# A nanobody against S-adenosylmethionine decarboxylase proenzyme

The target, from the S-adenosylmethionine decarboxylase proenzyme of Bacteroidota: MNELGLHILMEFNDCSLDILNDLESLEVAMNDAAAASKATIIKSVFHQFSPQGVTGVVVVAESHLAIHTWPEHGYAAVDFFTCNLKMDYKKAYDLLVERLNSKNHNFKSIKRGLIVSKSLENELSNS

The starting nanobody: DVQLQASGGGSVQAGGSLRLSCVASQNIYKFFFMGWYRQVPGSQRERVALIDMFSGRPAGSVEGRFTISRDNAKNSIYLQMNNLKPEDSAVYYCRAFRRSSYWGQGTQVTVSS

A model of the two together, with the target as the first chain:
């Protein structure tokens, strides 16, 4: 199967509340996660919500990482989208488990850009 | 149990320079980051500069007149402040972070016009 990209959806539960509401800790953690996956960071943008919560994006050469936190639930959602299927997203995941102090975490991957050949469709319809 | 000692504040004329120092009671490479914040009475503390201990480089944007650096052997970080302006007057606090924050007692910077 020839996918164009891989989307890693990471769930971090039972995180430390103060970490999830600290813009600087999350900015540093997300940039370090990108570096640990051997991504080339282009830029990042983070925003602190009132009364609480942080959202941010790290743009990398052929992909991005995104985070959104709900400190009131001890929860952070992280997206890791990559067009480089050899990128080490598991190192980013393991680093984030530590930096968010998450006691309950998982991820799943979704293949994106599944392309079906038109030639095969034509062959199957003629017989 | 981490102690941070901030120093190097003082009075200076506008256009002058100061170098702030923050000495930690333990090895600073144990932290995820360290940095400088400042506060004027009646306002929230604001971020001035951060240094990422994973990369060893400044994190995010830093005011062009200011440079943050570290010396692991001395368990210290520094803030070099050049071309100071009266609006830079504040108490400057250093911060170290690993799962929780540790704060220094602060050092006063006063810039006269």
């Amino acid at each position: 199967m020839n996918e164009l990209g891989l989307h890693i959806l990471m769930e971090f539960n039972d995180c430390s509340l103060d970490i999830l509401n600290d813009l600087e800790s999350l900015e540093v953690a997300m940039n370090d996660a990108a570096a640990a996956s051997k991504a080339t960071i282009i830029k990042s943008v983070f925003h602190q919500f009132s009364p609480q919560g942080v959202t941010g994006v790290v743009v990398v050469a052929e992909s991005h990482l995104a985070i959104h936190t709900w400190p009131e639930h001890g929860y952070a959602a992280v997206d890791f989208f990559t067009c480089n299927l050899k990128m080490d997203y598991k190192k980013a995941y393991d680093l984030l488990v530590e930096r968010l102090n998450s006691k309950n975490h998982n991820f799943k991957s979704i293949k994106r850009g599944l392309i079906v050949s038109k030639s095969l469709e034509n062959e199957l319809s003629n017989s | 149990d981490v102690q941070l000692q901030a120093s190097g504040g003082g009075s200076v004329q506008a256009g002058g320079s100061l170098r702030l120092s923050c000495v930690a009671s333990q090895n600073i490479y144990k932290f995820f980051f360290m940095g400088w914040y400042r506060q004027v009475p009646g306002s929230q503390r604001e971020r001035v500069a951060l240094i990422d201990m994973f990369s060893g480089r400044p994190a995010g944007s830093v005011e062009g007149r200011f440079t943050i650096s570290r010396d692991n052997a001395k368990n210290s970080i520094y803030l070099q402040m050049n071309n100071l302006k009266p609006e830079d007057s504040a108490v400057y606090y250093c911060r170290a972070f690993r799962r929780s924050s540790y704060w220094g007692q602060g050092t006063q910077v006063t810039v006269s016009s």

Residues are numbered sequentially along each chain, not by an antibody scheme. Every structure and outcome here is a computational prediction, not a measurement.

The site is largely helical. One stretch of the target carries the acids D22, E24, E27 and D32 alongside hydrophobic V28, A35 and A36, while another supplies L95, E98, R99 and N101.

In the starting binder's CDR1, F32 lies against target E98 and R99, and F33 against E24, S25 and V28. CDR2 places L50 on target E24, F54 on D32 and L95, and D52 near D32. Framework R47 forms salt bridges with target E24 and E27. In CDR3, R95 pairs with target D22 and E24, and R98 with E98.

## Step 1: F32→N + D52→S + P58→Y

F32→N + D52→S + P58→Y scores below the starting design, which remains the running best. Binder S52 replaces an acid facing target D32 with a hydrogen bond to it. However, the smaller N32 loses contact with target E98, and binder R47 loses its salt bridge to E24. Position 58 in CDR2 makes no lasting contact as either residue. The losses may outweigh the relief of charge repulsion.

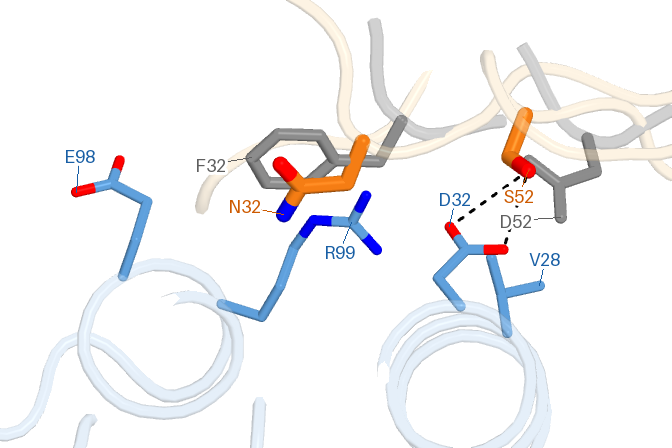
F32→N + D52→S, with old side chains in gray, new ones in orange, and target V28, D32, E98 and R99 in blue. These views use one predicted model apiece and draw its polar contacts as dashes; some don't hold up in repeat predictions, and the text doesn't count them.

## Step 2: F32→N + D52→S + F54→Y

F32→N + D52→S + F54→Y scores about level with the start and is not kept. Binder N32 and S52 behave as before, while Y54 covers target A35 and A36 as well as D32 and L95. Framework Y37 gains a hydrogen bond to target E24, and R47 keeps its bridge there. The difference from step 1 could reflect either adding Y54 or retaining P58.

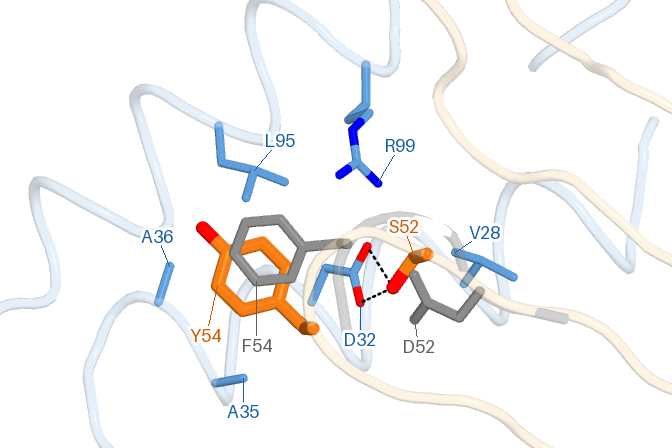
F54→Y + D52→S beside target D32, A35, A36 and L95.

## Step 3: F32→H + F33→A + S101→G

With F32→H + F33→A + S101→G, the design scores far below the start and cannot be placed reliably on the target. Alanine removes the ring that covered target E24, S25 and V28, a plausible cause. Histidine also makes binder position 32 more polar, and glycine may loosen CDR3 where S101 only grazed target D22.

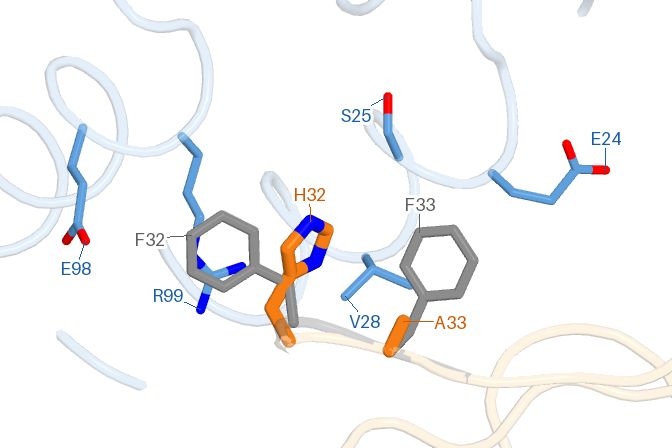
F32→H + F33→A overlaid on the earlier pose, with target E24, S25, V28, E98 and R99.

## Step 4: D52→S + S55→R + R99→H

D52→S + S55→R + R99→H scores above the start, and all three mutations pass into the new running best. Binder S52 again hydrogen-bonds to target D32. In CDR2, the long R55 reaches target N31 and A35, where serine had no stable contact. In CDR3, H99 still rests on target N101, adds contact with I19 and hydrogen-bonds to the backbone of E98. Removing like-charge encounters with target D32 and K103 probably helps, but no single mutation can take the credit.

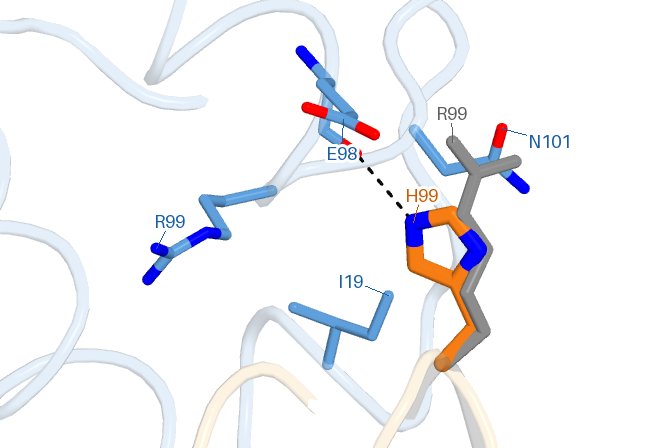
Binder R99→H among target I19, E98, R99 and N101.

## Step 5: F33→N + S52→P + R95→L

The variant F33→N + S52→P + R95→L scores far below the running best, and its position on the target is uncertain. Asparagine lacks the aromatic face of binder F33, proline cannot donate a hydrogen bond to target D32, and leucine cannot form a salt bridge with target D22. Any of these losses could be responsible.

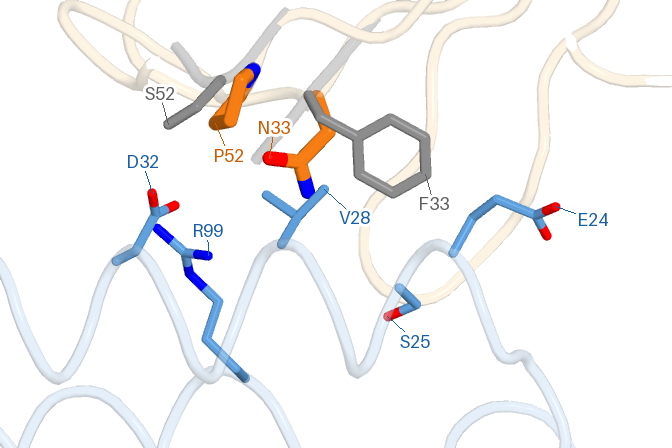
F33→N + S52→P superimposed on the earlier pose, near target E24, S25, V28 and D32.

## Step 6: L50→Y + F54→Y + F97→N

L50→Y + F54→Y + F97→N scores above the running best and replaces it. Binder Y50 lies on target V28, whereas leucine lay on E24. Y54 keeps the partners of F54, and N97 in CDR3 gives up most of the old ring's contact with target S25. Binder R55 gains a hydrogen bond to target N31 and reaches I41, while F33 leaves E24. Having both F33 and Y50 on the valine may bury that hydrophobic spot better, although the mutations are not tested separately.

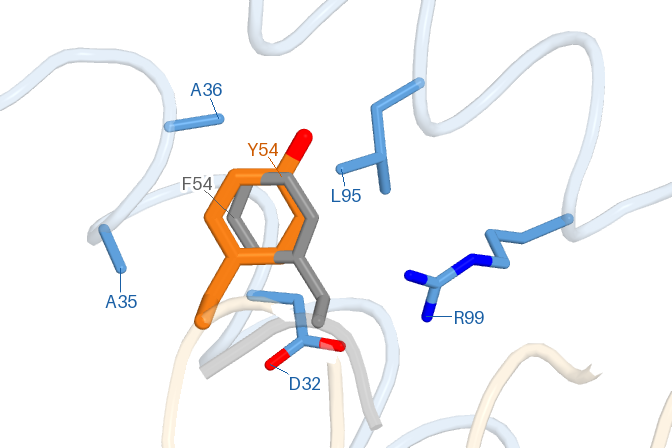
F54→Y facing target D32, A35, A36 and L95.

## Step 7: F32→T + F33→I + Y50→L

Together, F32→T + F33→I + Y50→L score far below the running best, with no dependable binding geometry. Both rings on target V28 disappear, as does the ring on target E98 and R99. Isoleucine and leucine remain hydrophobic, so size and flat shape may matter here as well as oiliness.

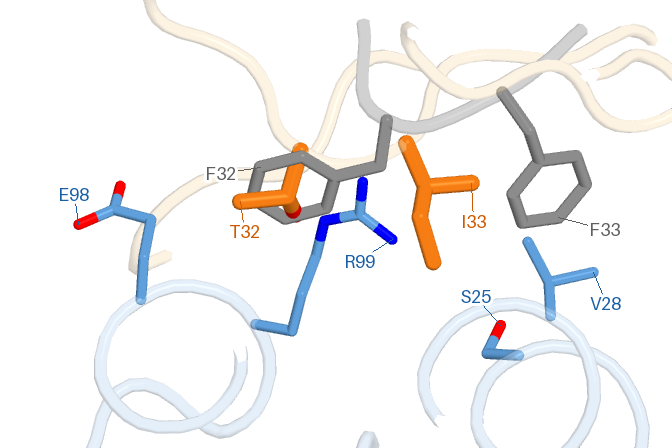
F32→T + F33→I with target S25, V28, E98 and R99.

## Step 8: F32→Q + S52→E + R55→N

F32→Q + S52→E + R55→N scores far below the running best. New hydrogen bonds do form, from binder Q32 to target S25 and R99 and from E52 to target N31. But E52 returns a negative charge to the neighbourhood of target D32, the shorter N55 only brushes the surface, and binder R98 comes close to target R99. The hydrogen bonds apparently cannot repay the repulsion and lost packing.

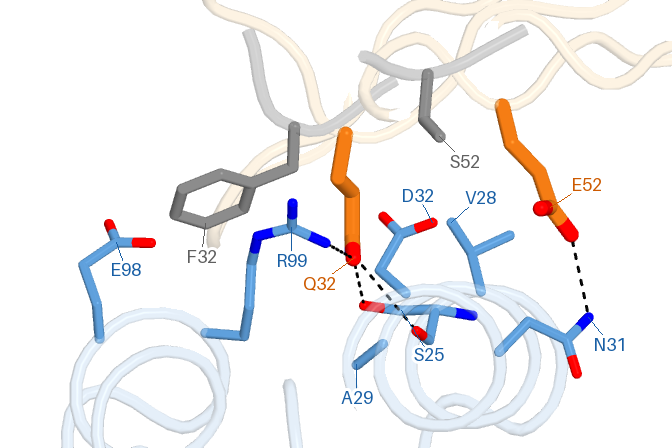
F32→Q + S52→E amid target S25, V28, N31, D32 and R99.

## Step 9: F32→L + Y50→F + Y54→L

After F32→L + Y50→F + Y54→L, the design scores far below the running best and has no convincing placement. Binder position 50 loses only a hydroxyl, while positions 32 and 54 lose their rings. Leucine may be too small to span target D32, A35, A36 and L95 as Y54 does, but no reliable contacts are available to confirm this.

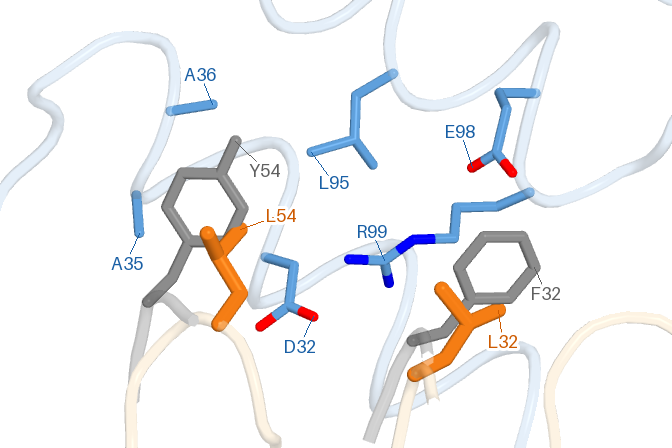
Y54→L + F32→L beside target D32, A35, A36, L95, E98 and R99.

## Step 10: F32→D + Y50→L + P58→Y

The combination F32→D + Y50→L + P58→Y scores far below the running best. The binder's new aspartate forms a salt bridge with target R99 but loses the packing on E98. L50 shifts from target V28 back to E24, R55 loses its hydrogen bond to N31 and its contact with A35, and Y58 finds no steady partner. A surface salt bridge competes with water and may be poor compensation for these losses.

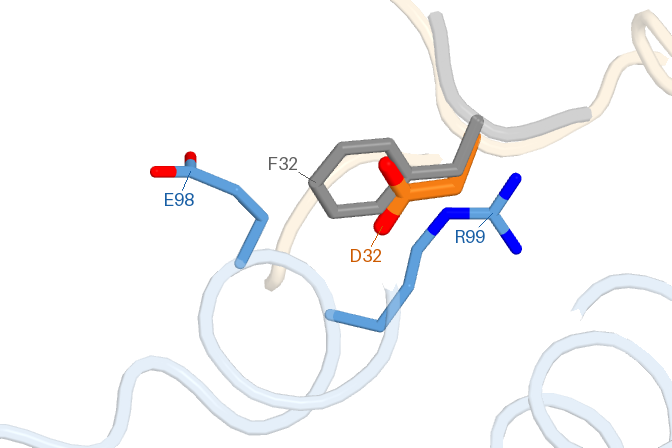
F32→D next to target E98 and R99.

## Step 11: F33→R + S52→Y + R98→N

F33→R + S52→Y + R98→N scores far below the running best, leaving the complex poorly defined. Each mutation has a plausible cost: arginine brings charge to hydrophobic target V28, tyrosine may crowd the space beside target D32, and asparagine removes the charge that paired with target E98.

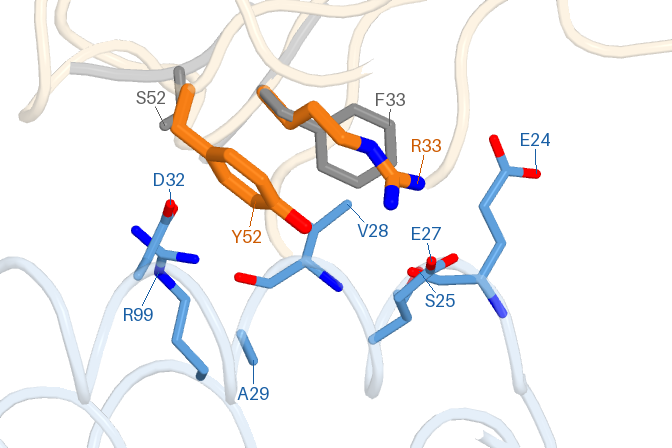
S52→Y + F33→R laid onto the earlier pose, with target E24, E27, V28 and D32.

## Step 12: K30→S + Y50→L + R55→Y

With K30→S + Y50→L + R55→Y, the design scores below the running best. Binder position 30 in CDR1 has no steady contact before or after. L50 only skims target E24 and V28. Y55 rests on target N31 but lacks arginine's hydrogen bond and its reach to A35 and I41. Binder R57 gains a salt bridge to target E27, seemingly too little to offset the thinner CDR2 packing.

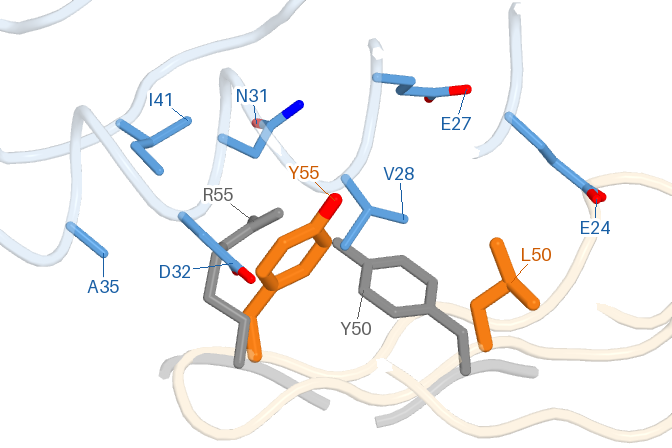
R55→Y + Y50→L along target E24, V28, N31, A35 and I41.

## Step 13: S52→I + R55→T + R95→N

S52→I + R55→T + R95→N scores far below the running best, and no trustworthy pose emerges. Isoleucine offers the carboxylate of target D32 no hydrogen bond, threonine shortens binder position 55, and N95 cannot make salt bridges to target D22 and E24. Every aromatic residue is retained, which suggests that the rings alone are insufficient.

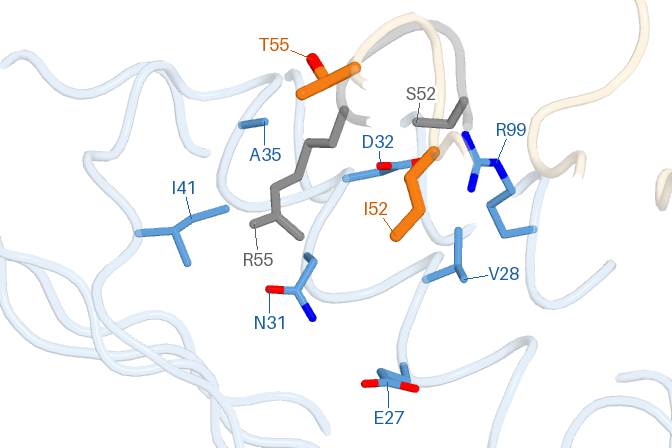
R55→T + S52→I overlaid on the earlier pose, near target N31, D32, A35 and I41.

## Step 14: F33→P + S52→T + Y54→K

The design carrying F33→P + S52→T + Y54→K scores far below the running best and lacks a credible docking position. Proline removes a ring from target V28 and may distort CDR1, while lysine brings charge to the patch at target A35, A36 and L95. Threonine keeps a hydroxyl at binder position 52, but its own effect cannot be separated.

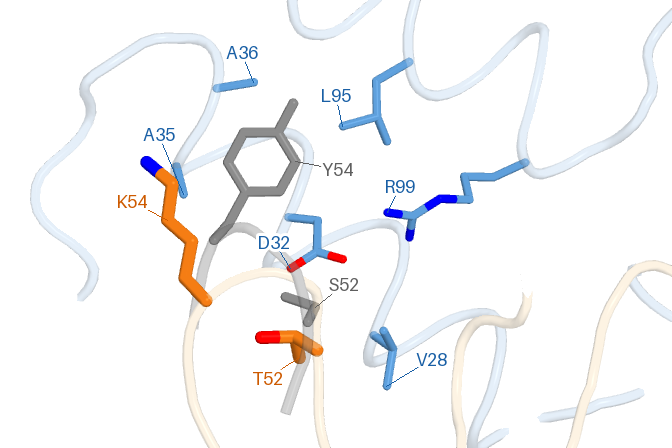
Y54→K + S52→T with target V28, D32, A35, A36 and L95.

## Step 15: F32→Y + F33→L + H99→E

F32→Y + F33→L + H99→E scores far below the running best, again without a reliable pose. Tyrosine is a modest change at binder position 32. Likelier causes are the loss of the F33 ring from target V28 and the arrival of glutamate near target E98, where it could be repelled and has no side-chain hydrogen to donate.

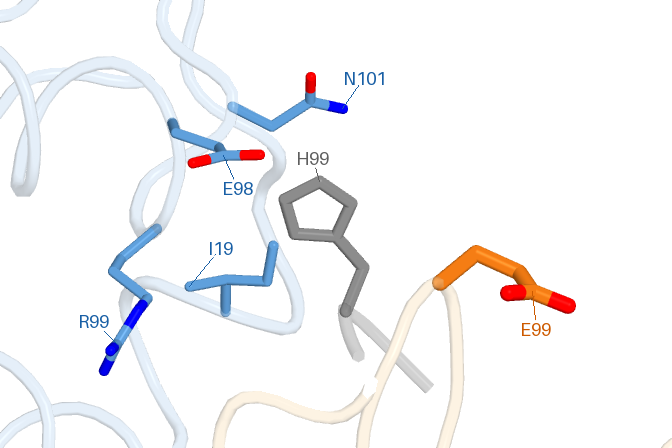
H99→E superimposed on the earlier pose, beside target I19, E98, R99 and N101.

## Step 16: F32→Y + R55→T + H99→R

F32→Y + R55→T + H99→R scores on a par with the running best, which stays in place. Binder Y32 preserves the packing on target E98 and R99 and adds hydrogen bonds to E98. Binder R99 forms a salt bridge with target E98 and a hydrogen bond to N101. T55 hydrogen-bonds to target D32 but gives up A35 and I41, and binder R95 loses its bridge to D22. Gains and losses appear to cancel.

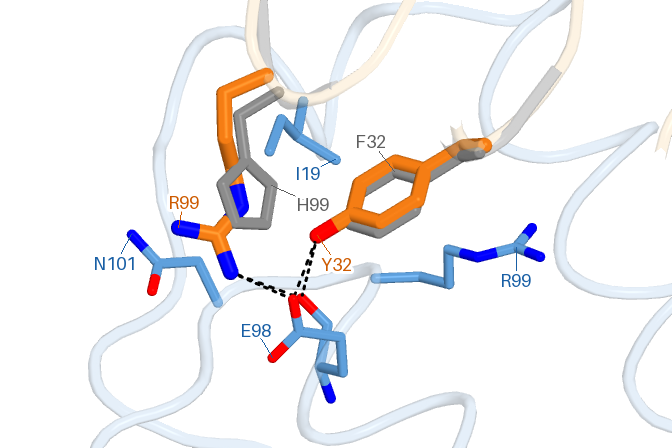
Binder H99→R + F32→Y facing target I19, E98, R99 and N101.

## The resulting design

The overall best is the design from step 6, carrying L50→Y + D52→S + F54→Y + S55→R + F97→N + R99→H. It scores far above the start, and its interface is predicted with confidence.

Its sequence: DVQLQASGGGSVQAGGSLRLSCVASQNIYKFFFMGWYRQVPGSQRERVAYISMYRGRPAGSVEGRFTISRDNAKNSIYLQMNNLKPEDSAVYYCRANRHSSYWGQGTQVTVSS

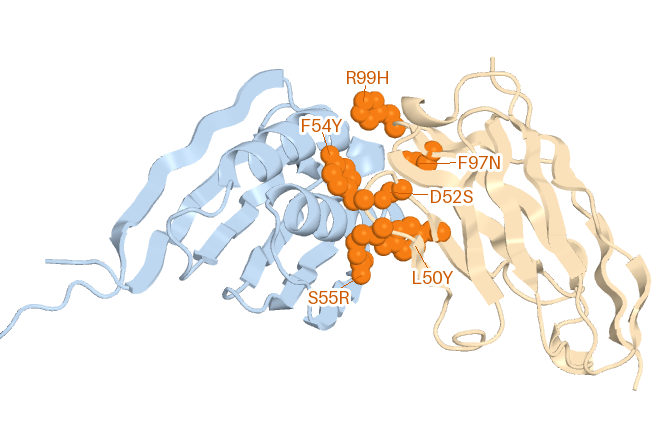
The whole complex, with the target in pale blue, the binder in pale orange and the side chains that differ from the start as orange spheres.

## What this target wants from a binder

The predictions favor aromatic rings over the target's helices: binder F33 and Y50 on target V28, tyrosine or phenylalanine at 54 on A35, A36 and L95, and either ring at 32 on E98 and R99. Every variant lacking F33 loses its reliable pose, though always alongside other mutations. Position 32 seems more forgiving, since asparagine appears there in one level result.

They also favor positive charges and hydrogen-bond donors facing the acids. Binder R47, R95 and R98 meet target D22, E24, E27 and E98, with Y37 bonding to E24 and a small serine at 52 bonding to D32. At the edges, binder R55 reaches target N31, A35 and I41, and H99 meets I19, E98 and N101, although T55 and R99 serve about as well together with Y32.

The changes to avoid, as far as these combined mutations show, are acids at binder positions 32, 52 or 99, bulk or proline at 52, and loss of R95 or the central rings. Extra hydrogen bonds or salt bridges are not expected to strengthen binding when they come at the cost of that packing.